The target is a tRNA 5-hydroxyuridine methyltransferase from Clostridia, or possibly one domain of it: MMRQDKMNKKELEKIKQKALEEHIPIIMDDTLEVVDKILKEVKPKRILEIGTAVGYSAMCFSEYLEDDGIIDTIERDEERITEAKINIRNVGVEEKINIYEGDAVEILPTLNEQYDIAFIDAAKGKYPFFLKEALRMLKPNGVILADNILYKGYVMSDYNKHKQRTAVRNLREYIKEVTEDPNLETEILEVGDGLAVSRRKKID

The starting design is a helical minibinder of 79 residues: MSRERAREVANEVRRRSPEAARELRAFAINLVMSYLEGDEEGGVQAVKRFFARFGIELTDDEARSLFRYLVREYRERHR

Folding the sequences together gives this model.
Amino acid sequence: MMRQDKMNKKELEKIKQKALEEHIPIIMDDTLEVVDKILKEVKPKRILEIGTAVGYSAMCFSEYLEDDGIIDTIERDEERITEAKINIRNVGVEEKINIYEGDAVEILPTLNEQYDIAFIDAAKGKYPFFLKEALRMLKPNGVILADNILYKGYVMSDYNKHKQRTAVRNLREYIKEVTEDPNLETEILEVGDGLAVSRRKKID
Amino acid sequence: MSRERAREVANEVRRRSPEAARELRAFAINLVMSYLEGDEEGGVQAVKRFFARFGIELTDDEARSLFRYLVREYRERHR
Repeated sequence: MMRQDKMNKKELEKIKQKALEEHIPIIMDDTLEVVDKILKEVKPKRILEIGTAVGYSAMCFSEYLEDDGIIDTIERDEERITEAKINIRNVGVEEKINIYEGDAVEILPTLNEQYDIAFIDAAKGKYPFFLKEALRMLKPNGVILADNILYKGYVMSDYNKHKQRTAVRNLREYIKEVTEDPNLETEILEVGDGLAVSRRKKID
Repeated sequence: MSRERAREVANEVRRRSPEAARELRAFAINLVMSYLEGDEEGGVQAVKRFFARFGIELTDDEARSLFRYLVREYRERHR
């Protein structure tokens, strides 16, 4: 008789260590600690993730899903997608994670789901577009999380704007939009490379 | 208004809740990034709109003082 073990945590740790050794970007531990707290409070039924990479964050997030909860995650890099599928199978959470293969700019407009959580961790130059799509699909009381929002400090510094001009400009536009929107309650945390947490305010 | 008065007005928001204090900190980051270089007048209006959400109505002169105070406070914490 098989025990009902939902997630192979030993395999998940192996995936984390391999990514670190190979310098594959994954969510930083201090950022994940904050995100885990939010997920535990929200107990989401559906999560949108923009940027699957090797699947590490999606698998970490799946622990906090309500029963029958789903993560829709988007990745365009075929090598990353192949690895993510293998990892998700090895950890044992295939039924919880749907990988949409392709460019998020093309995929997001085709989605019509409603999400408790949107997690943005992909092309920095597209964050304002990702925000627009996430807001369209965000449930009341939903939360949008944008990782790497301070981009190694470049967003906040006068340092060498030439090399990262497009990414910095779009990240600054993202921050302007979420901090000036009266319907969002936004904080910016200096965990990892910066995490923006935007909560849809209750009306009335 | 004076620097001391600007601090008092900012502290009124901070005392509303931990959430409001965090919102104000995020907003100060936005002021530095979006308005400090070349668009102080835009920053003044953004300050007026932000503080109005807390029931604090500001003149342009008061909002300018708050803009400069919040930017200075943020930059000093990050030096």

The site on the target combines hydrophobic side chains (V155, M156, I175 and I188) with a helix presenting R172, K176, T179 and E180 and a strand carrying the acidic E185 and E187. The binder meets it mainly through helix 2, with helices 3 and 4 also making contact. Residues numbered 150 and above are always the target's, and lower numbers are the binder's. All structures and effects on binding are computed, resting on a prediction model's assessment of the interface and not on measurement. Each trial makes one substitution in the parent, the best design up to that point.

Trial 1, I29W, is predicted to be severely damaging. In the parent, I29 on helix 2 sits against target M156 and I188; with tryptophan there, the binder can no longer be placed reliably. The likely reading is that a space suited to isoleucine cannot take an indole ring, hydrophobic though it is.

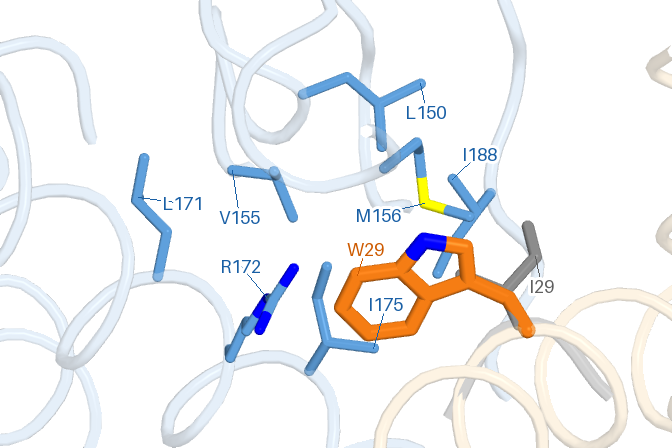
I29W laid onto the parent's pose near target M156, I175 and I188, with the old side chain gray, the new one orange and target residues blue. Dashes in these pictures mark polar contacts in a single prediction; the text goes by what most predictions agree on, which may be fewer bonds.

In trial 2, A26E is also predicted to do heavy damage. A26, about a turn earlier on helix 2, rests its methyl group against target E187 and I188, and the variant has no dependable binding mode. Glutamate probably brings too much bulk to a close approach, along with a negative charge next to E187.

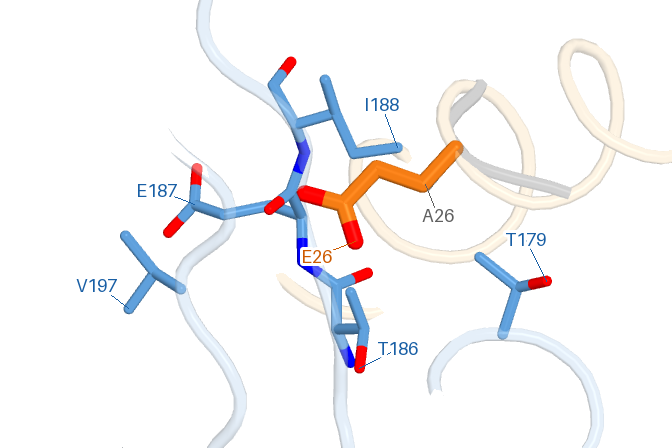
A26E superposed on the parent's pose, with target T179, T186, E187 and I188.

The prediction for S34A, trial 3, is again strongly damaging. This helix 2 serine only grazes target R172 and K176, yet removing its hydroxyl leaves the arrangement of the complex uncertain. A polar group may be preferred beside those charged residues, but such light contacts do not explain so large an effect.

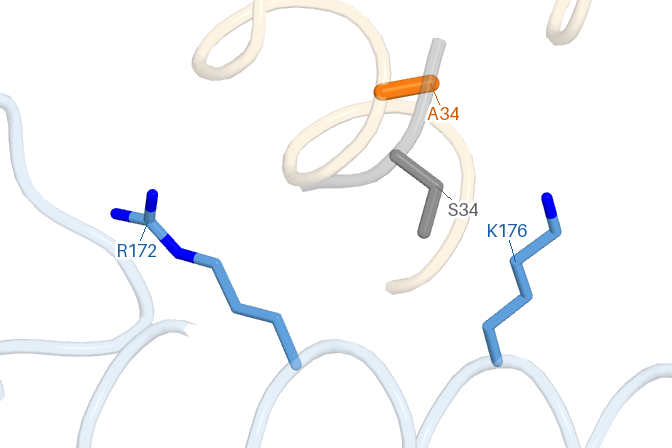
S34A beside target R172 and K176.

Trial 4 moves to helix 3 with R53N, which is predicted to be damaging. The arginine hydrogen-bonds to the backbone of target T179 and lies against P182, despite the nearby positive charge of K201. Asparagine just brushes P182, and is presumably too short to keep the other interactions.

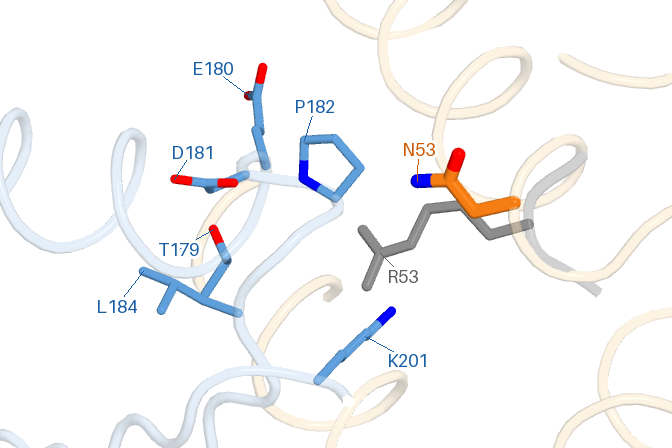
R53N with target T179, P182 and K201.

R53K, in trial 5, likewise comes out as damaging in the prediction. Lysine keeps the charge but gives up the T179 hydrogen bond and the P182 packing for a glancing contact with target L184. This suggests that the reach and flat guanidinium group of arginine matter beyond its charge.

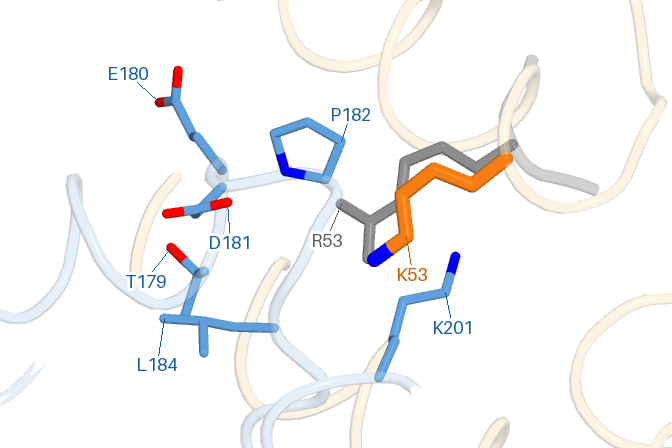
R53K among target T179, P182, L184 and K201.

Trial 6, Y35Q, is predicted to be advantageous. Y35 on helix 2 leans on target E180 and hydrogen-bonds to it, whereas glutamine makes no persistent contact with the target. Elsewhere, binder L36 gains packing against M156 and S157, M33 loses its contact with M156, and E19 comes near the like-charged E185. Removing the ring may let the helix settle a little differently, in which case the benefit is indirect. Y35Q is carried forward in the new parent.

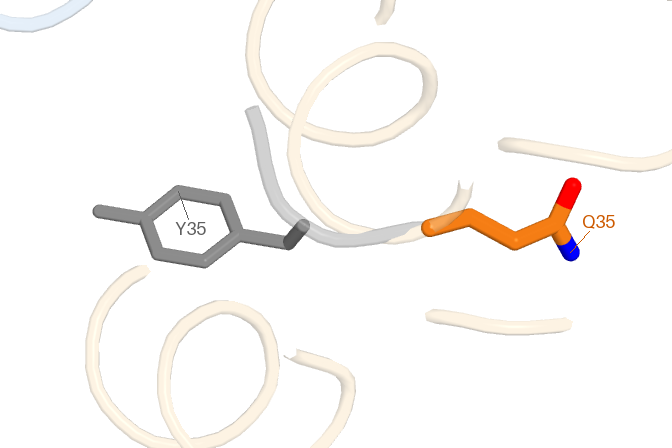
Y35Q with the old binder laid onto the new pose, and no target residue close enough to be drawn.

For M33W in trial 7, the computed effect is very damaging. M33 on helix 2 fits against target V155, R172 and I175, and the tryptophan variant yields no trustworthy model of the complex. As at position 29, a large rigid ring probably exceeds the room available.

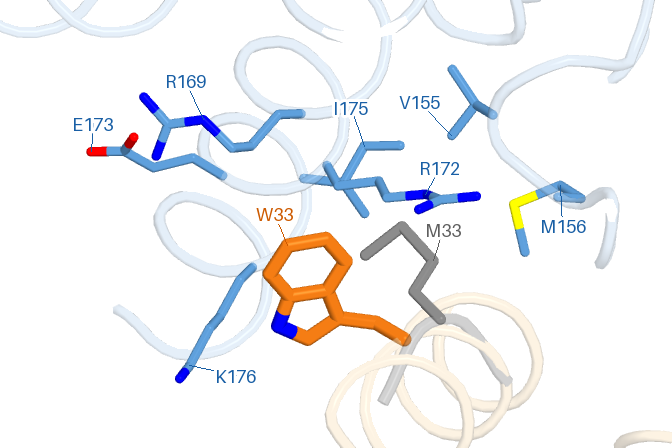
M33W surrounded by target V155, M156, R172, I175 and K176.

Trial 8, R53E, is predicted to be severely damaging. In the current parent, R53 lies against target P182 with K201 close by. An acid might seem a good partner for that lysine, but the variant loses any well-defined placement. Repulsion from target E180 and D181, added to the loss of arginine's packing, is a plausible cause.

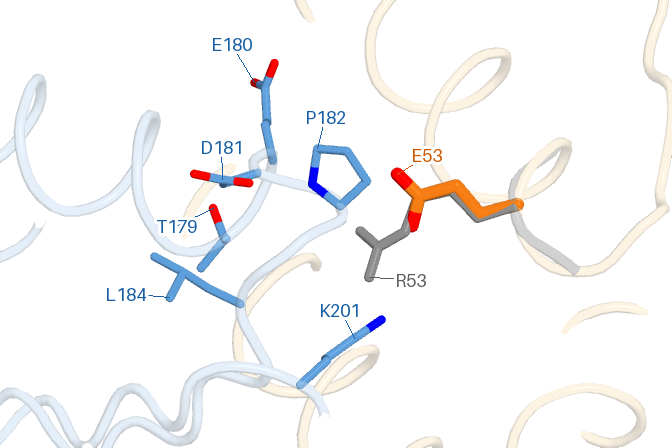
R53E laid onto the parent's pose, near target E180, D181, P182 and K201.

E19D, in trial 9, is predicted to be tolerated, with essentially no change. E19 on helix 2 touches target E185; the shorter aspartate loses that packing but still leaves one acid near another, while binder L36 picks up a contact with R172. Side-chain length seems to matter little between these two acids, and the parent keeps E19.

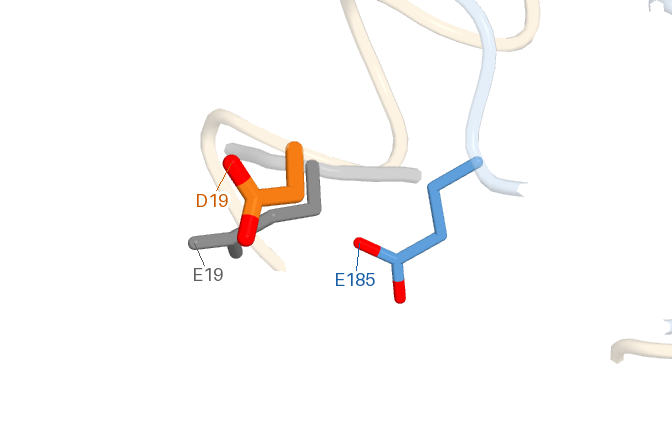
E19D next to target E185.

Trial 10 introduces F27W, and the prediction is that it is highly damaging. F27 on helix 2 only skims target T179 and E180. Tryptophan presses against both and hydrogen-bonds to the T179 backbone, and binder H78 gains packing with E190, but R53 comes away from P182. That loss echoes the earlier trials at position 53, although the contacts do not fully account for the size of the setback.

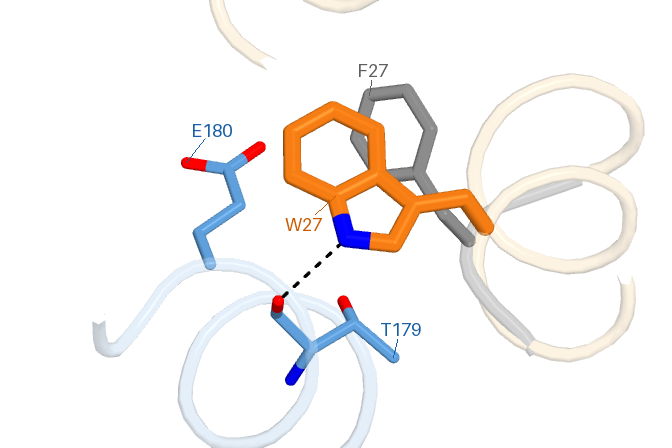
F27W alongside target T179 and E180.

In trial 11, the charge reversal E57K is predicted to be damaging. Position 57 is in a binder loop, where neither side chain keeps up a contact with the target, and the only other change is that L36 gains packing against target R172. The contacts offer no explanation here.

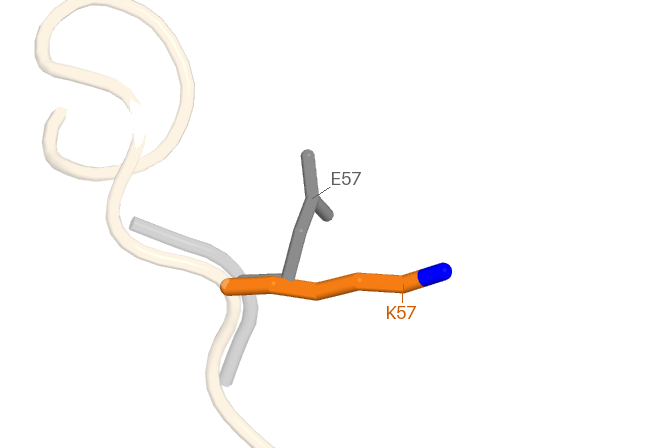
E57K, with no target residue near enough to show.

M33I, trial 12, is predicted to be advantageous. Methionine contacts target V155, R172 and I175; isoleucine keeps R172 and I175 and exchanges V155 for M156 and K176. Its neighbours on the binder gain too, I29 reaching I175 and L36 reaching R172. A compact, branched hydrophobic group appears to let this face of helix 2 seat more snugly. M33I joins Y35Q in the parent.

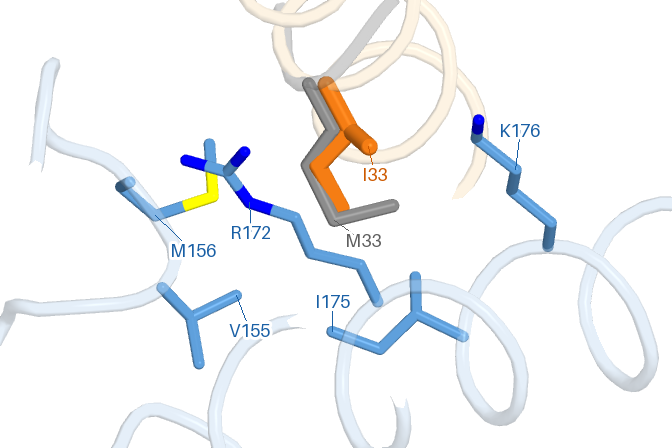
M33I against target V155, M156, R172, I175 and K176.

Trial 13 changes the same position again, and I33F is computed to be strongly damaging. Phenylalanine retains all of isoleucine's partners and adds target V155, while binder R22 gains a salt bridge to E185 and F27 meets E180. However, I29 loses I175 and L36 loses R172, the very contacts that arrived with isoleucine. The ring probably props the helix away from the surface, which would also fit the result with tryptophan.

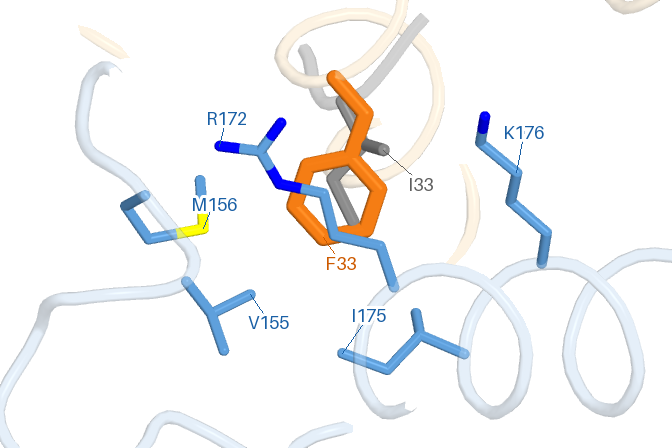
I33F in the setting of target V155, M156, R172, I175 and K176.

With S34R in trial 14, the predicted effect is advantageous. Serine scarcely reaches target K176, whereas arginine lies along it and forms a salt bridge with E180; binder I33 also gains V155. The long side chain seems able to pack beside the lysine while delivering its charge to the acid a turn further along the target helix. Alanine could offer neither reach nor polarity. S34R is carried forward with Y35Q and M33I.

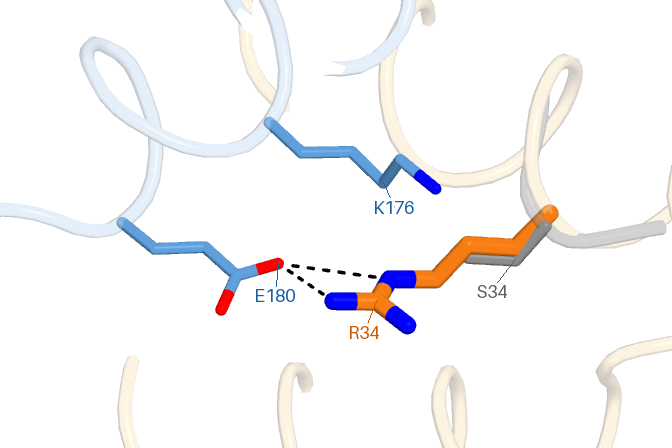
S34R with target K176 and E180.

Trial 15, A46F, is predicted to be damaging. A46 on helix 3 is in marginal contact with target E180, and phenylalanine packs against it more fully. In exchange, the salt bridges from binder R49 to E180 and from E37 to R172 disappear, as does the packing of R53 against P182. The ring likely crowds an acid that is better served by charged partners.

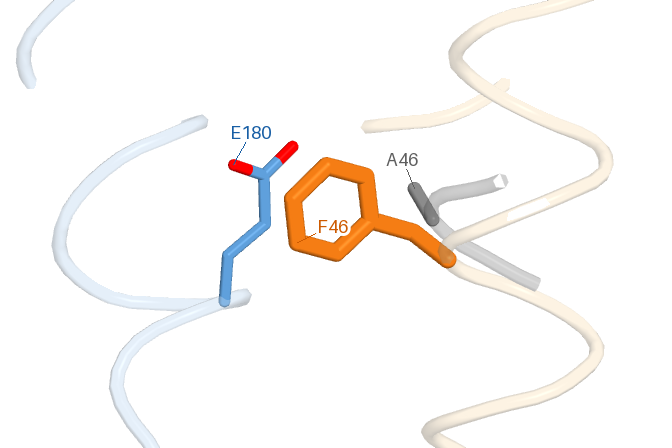
A46F beside target E180.

R22Y, in trial 16, is predicted to be tolerated and about neutral. R22 on helix 2 lies against target E187 and forms a salt bridge with it. Tyrosine instead stretches along the strand over E185, T186 and E187, hydrogen-bonding to E185. The broader contact apparently offsets the lost ion pair without bettering it, and R22 stays in the parent.

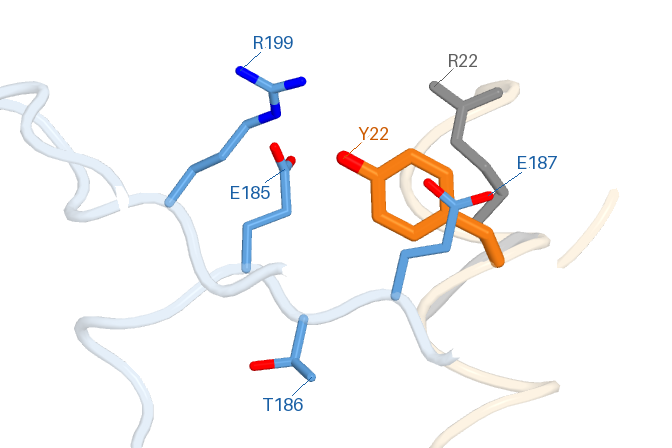
R22Y near target E185, T186, E187 and R199.

In trial 17, I33R is predicted to be severely damaging. Isoleucine nestles among target V155, M156, R172 and I175, while arginine abandons the hydrophobic residues and lies against R172 and K176, both positive like itself. Binder N30 shifts its packing from K176 to I175 and T179 and loses its hydrogen bond to T179, and R34 no longer rests on K176. A long, charged side chain seems both to mismatch this patch and to disturb the polar contacts beside it.

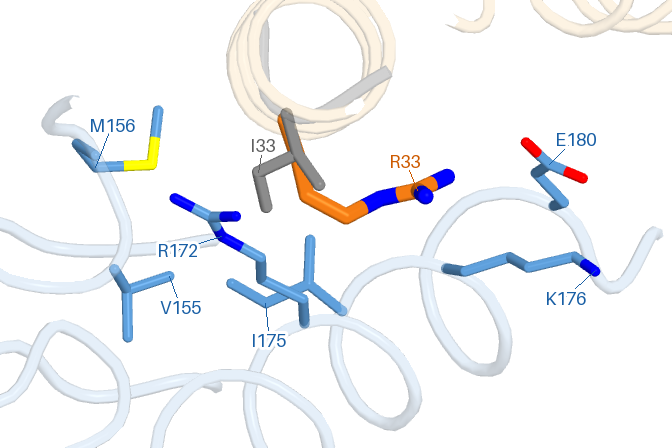
I33R with target V155, M156, R172, I175, K176 and E180.

The best design of the series carries M33I, S34R and Y35Q. Its interface is modelled with confidence, and it is predicted to bind far better than the starting design: MSRERAREVANEVRRRSPEAARELRAFAINLVIRQLEGDEEGGVQAVKRFFARFGIELTDDEARSLFRYLVREYRERHR

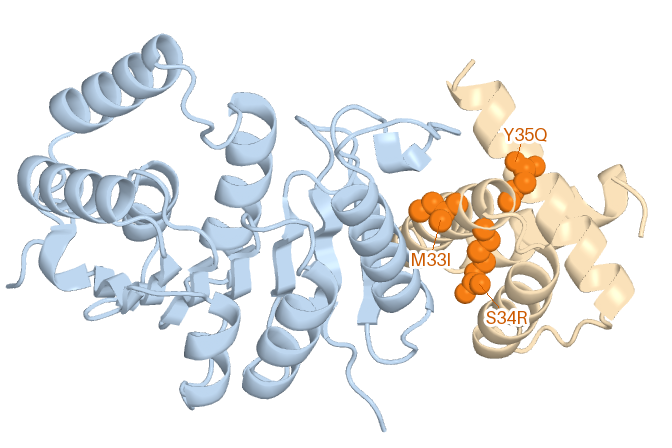
The whole final complex, with the target pale blue, the binder pale orange and the side chains that differ from the start as orange spheres.

For this target, the predictions favor a helix with a close-fitting aliphatic face. Binder A26, I29, V32, I33 and L36, helped by Y74, cover the patch formed by target V155, M156, I175 and I188. Position 26 appears to need a small side chain, and isoleucine is the best of the residues tried at both 29 and 33. Tryptophan at 29, an aromatic ring or arginine at 33, and glutamate at 26 are all strongly disfavored.

Around that core, the predictions favor polar side chains matched to the target helix: N30 hydrogen-bonding to T179 and E180, arginines at 34 and 49 pairing with E180, and E37 pairing with R172 and K176. Alanine is a poor choice at 34. Position 53 prefers arginine against P182, and lysine, asparagine and especially glutamate fall short of it. At 35, glutamine does better than tyrosine despite making no steady contact. There is more latitude opposite the acidic strand, where 19 accepts either acid and 22 accepts arginine or tyrosine. Extra bulk at 27 and 46 is best avoided, as is lysine at 57. A larger side chain often gains contacts of its own while its neighbours lose theirs, so each substitution has to be judged across the whole modelled interface.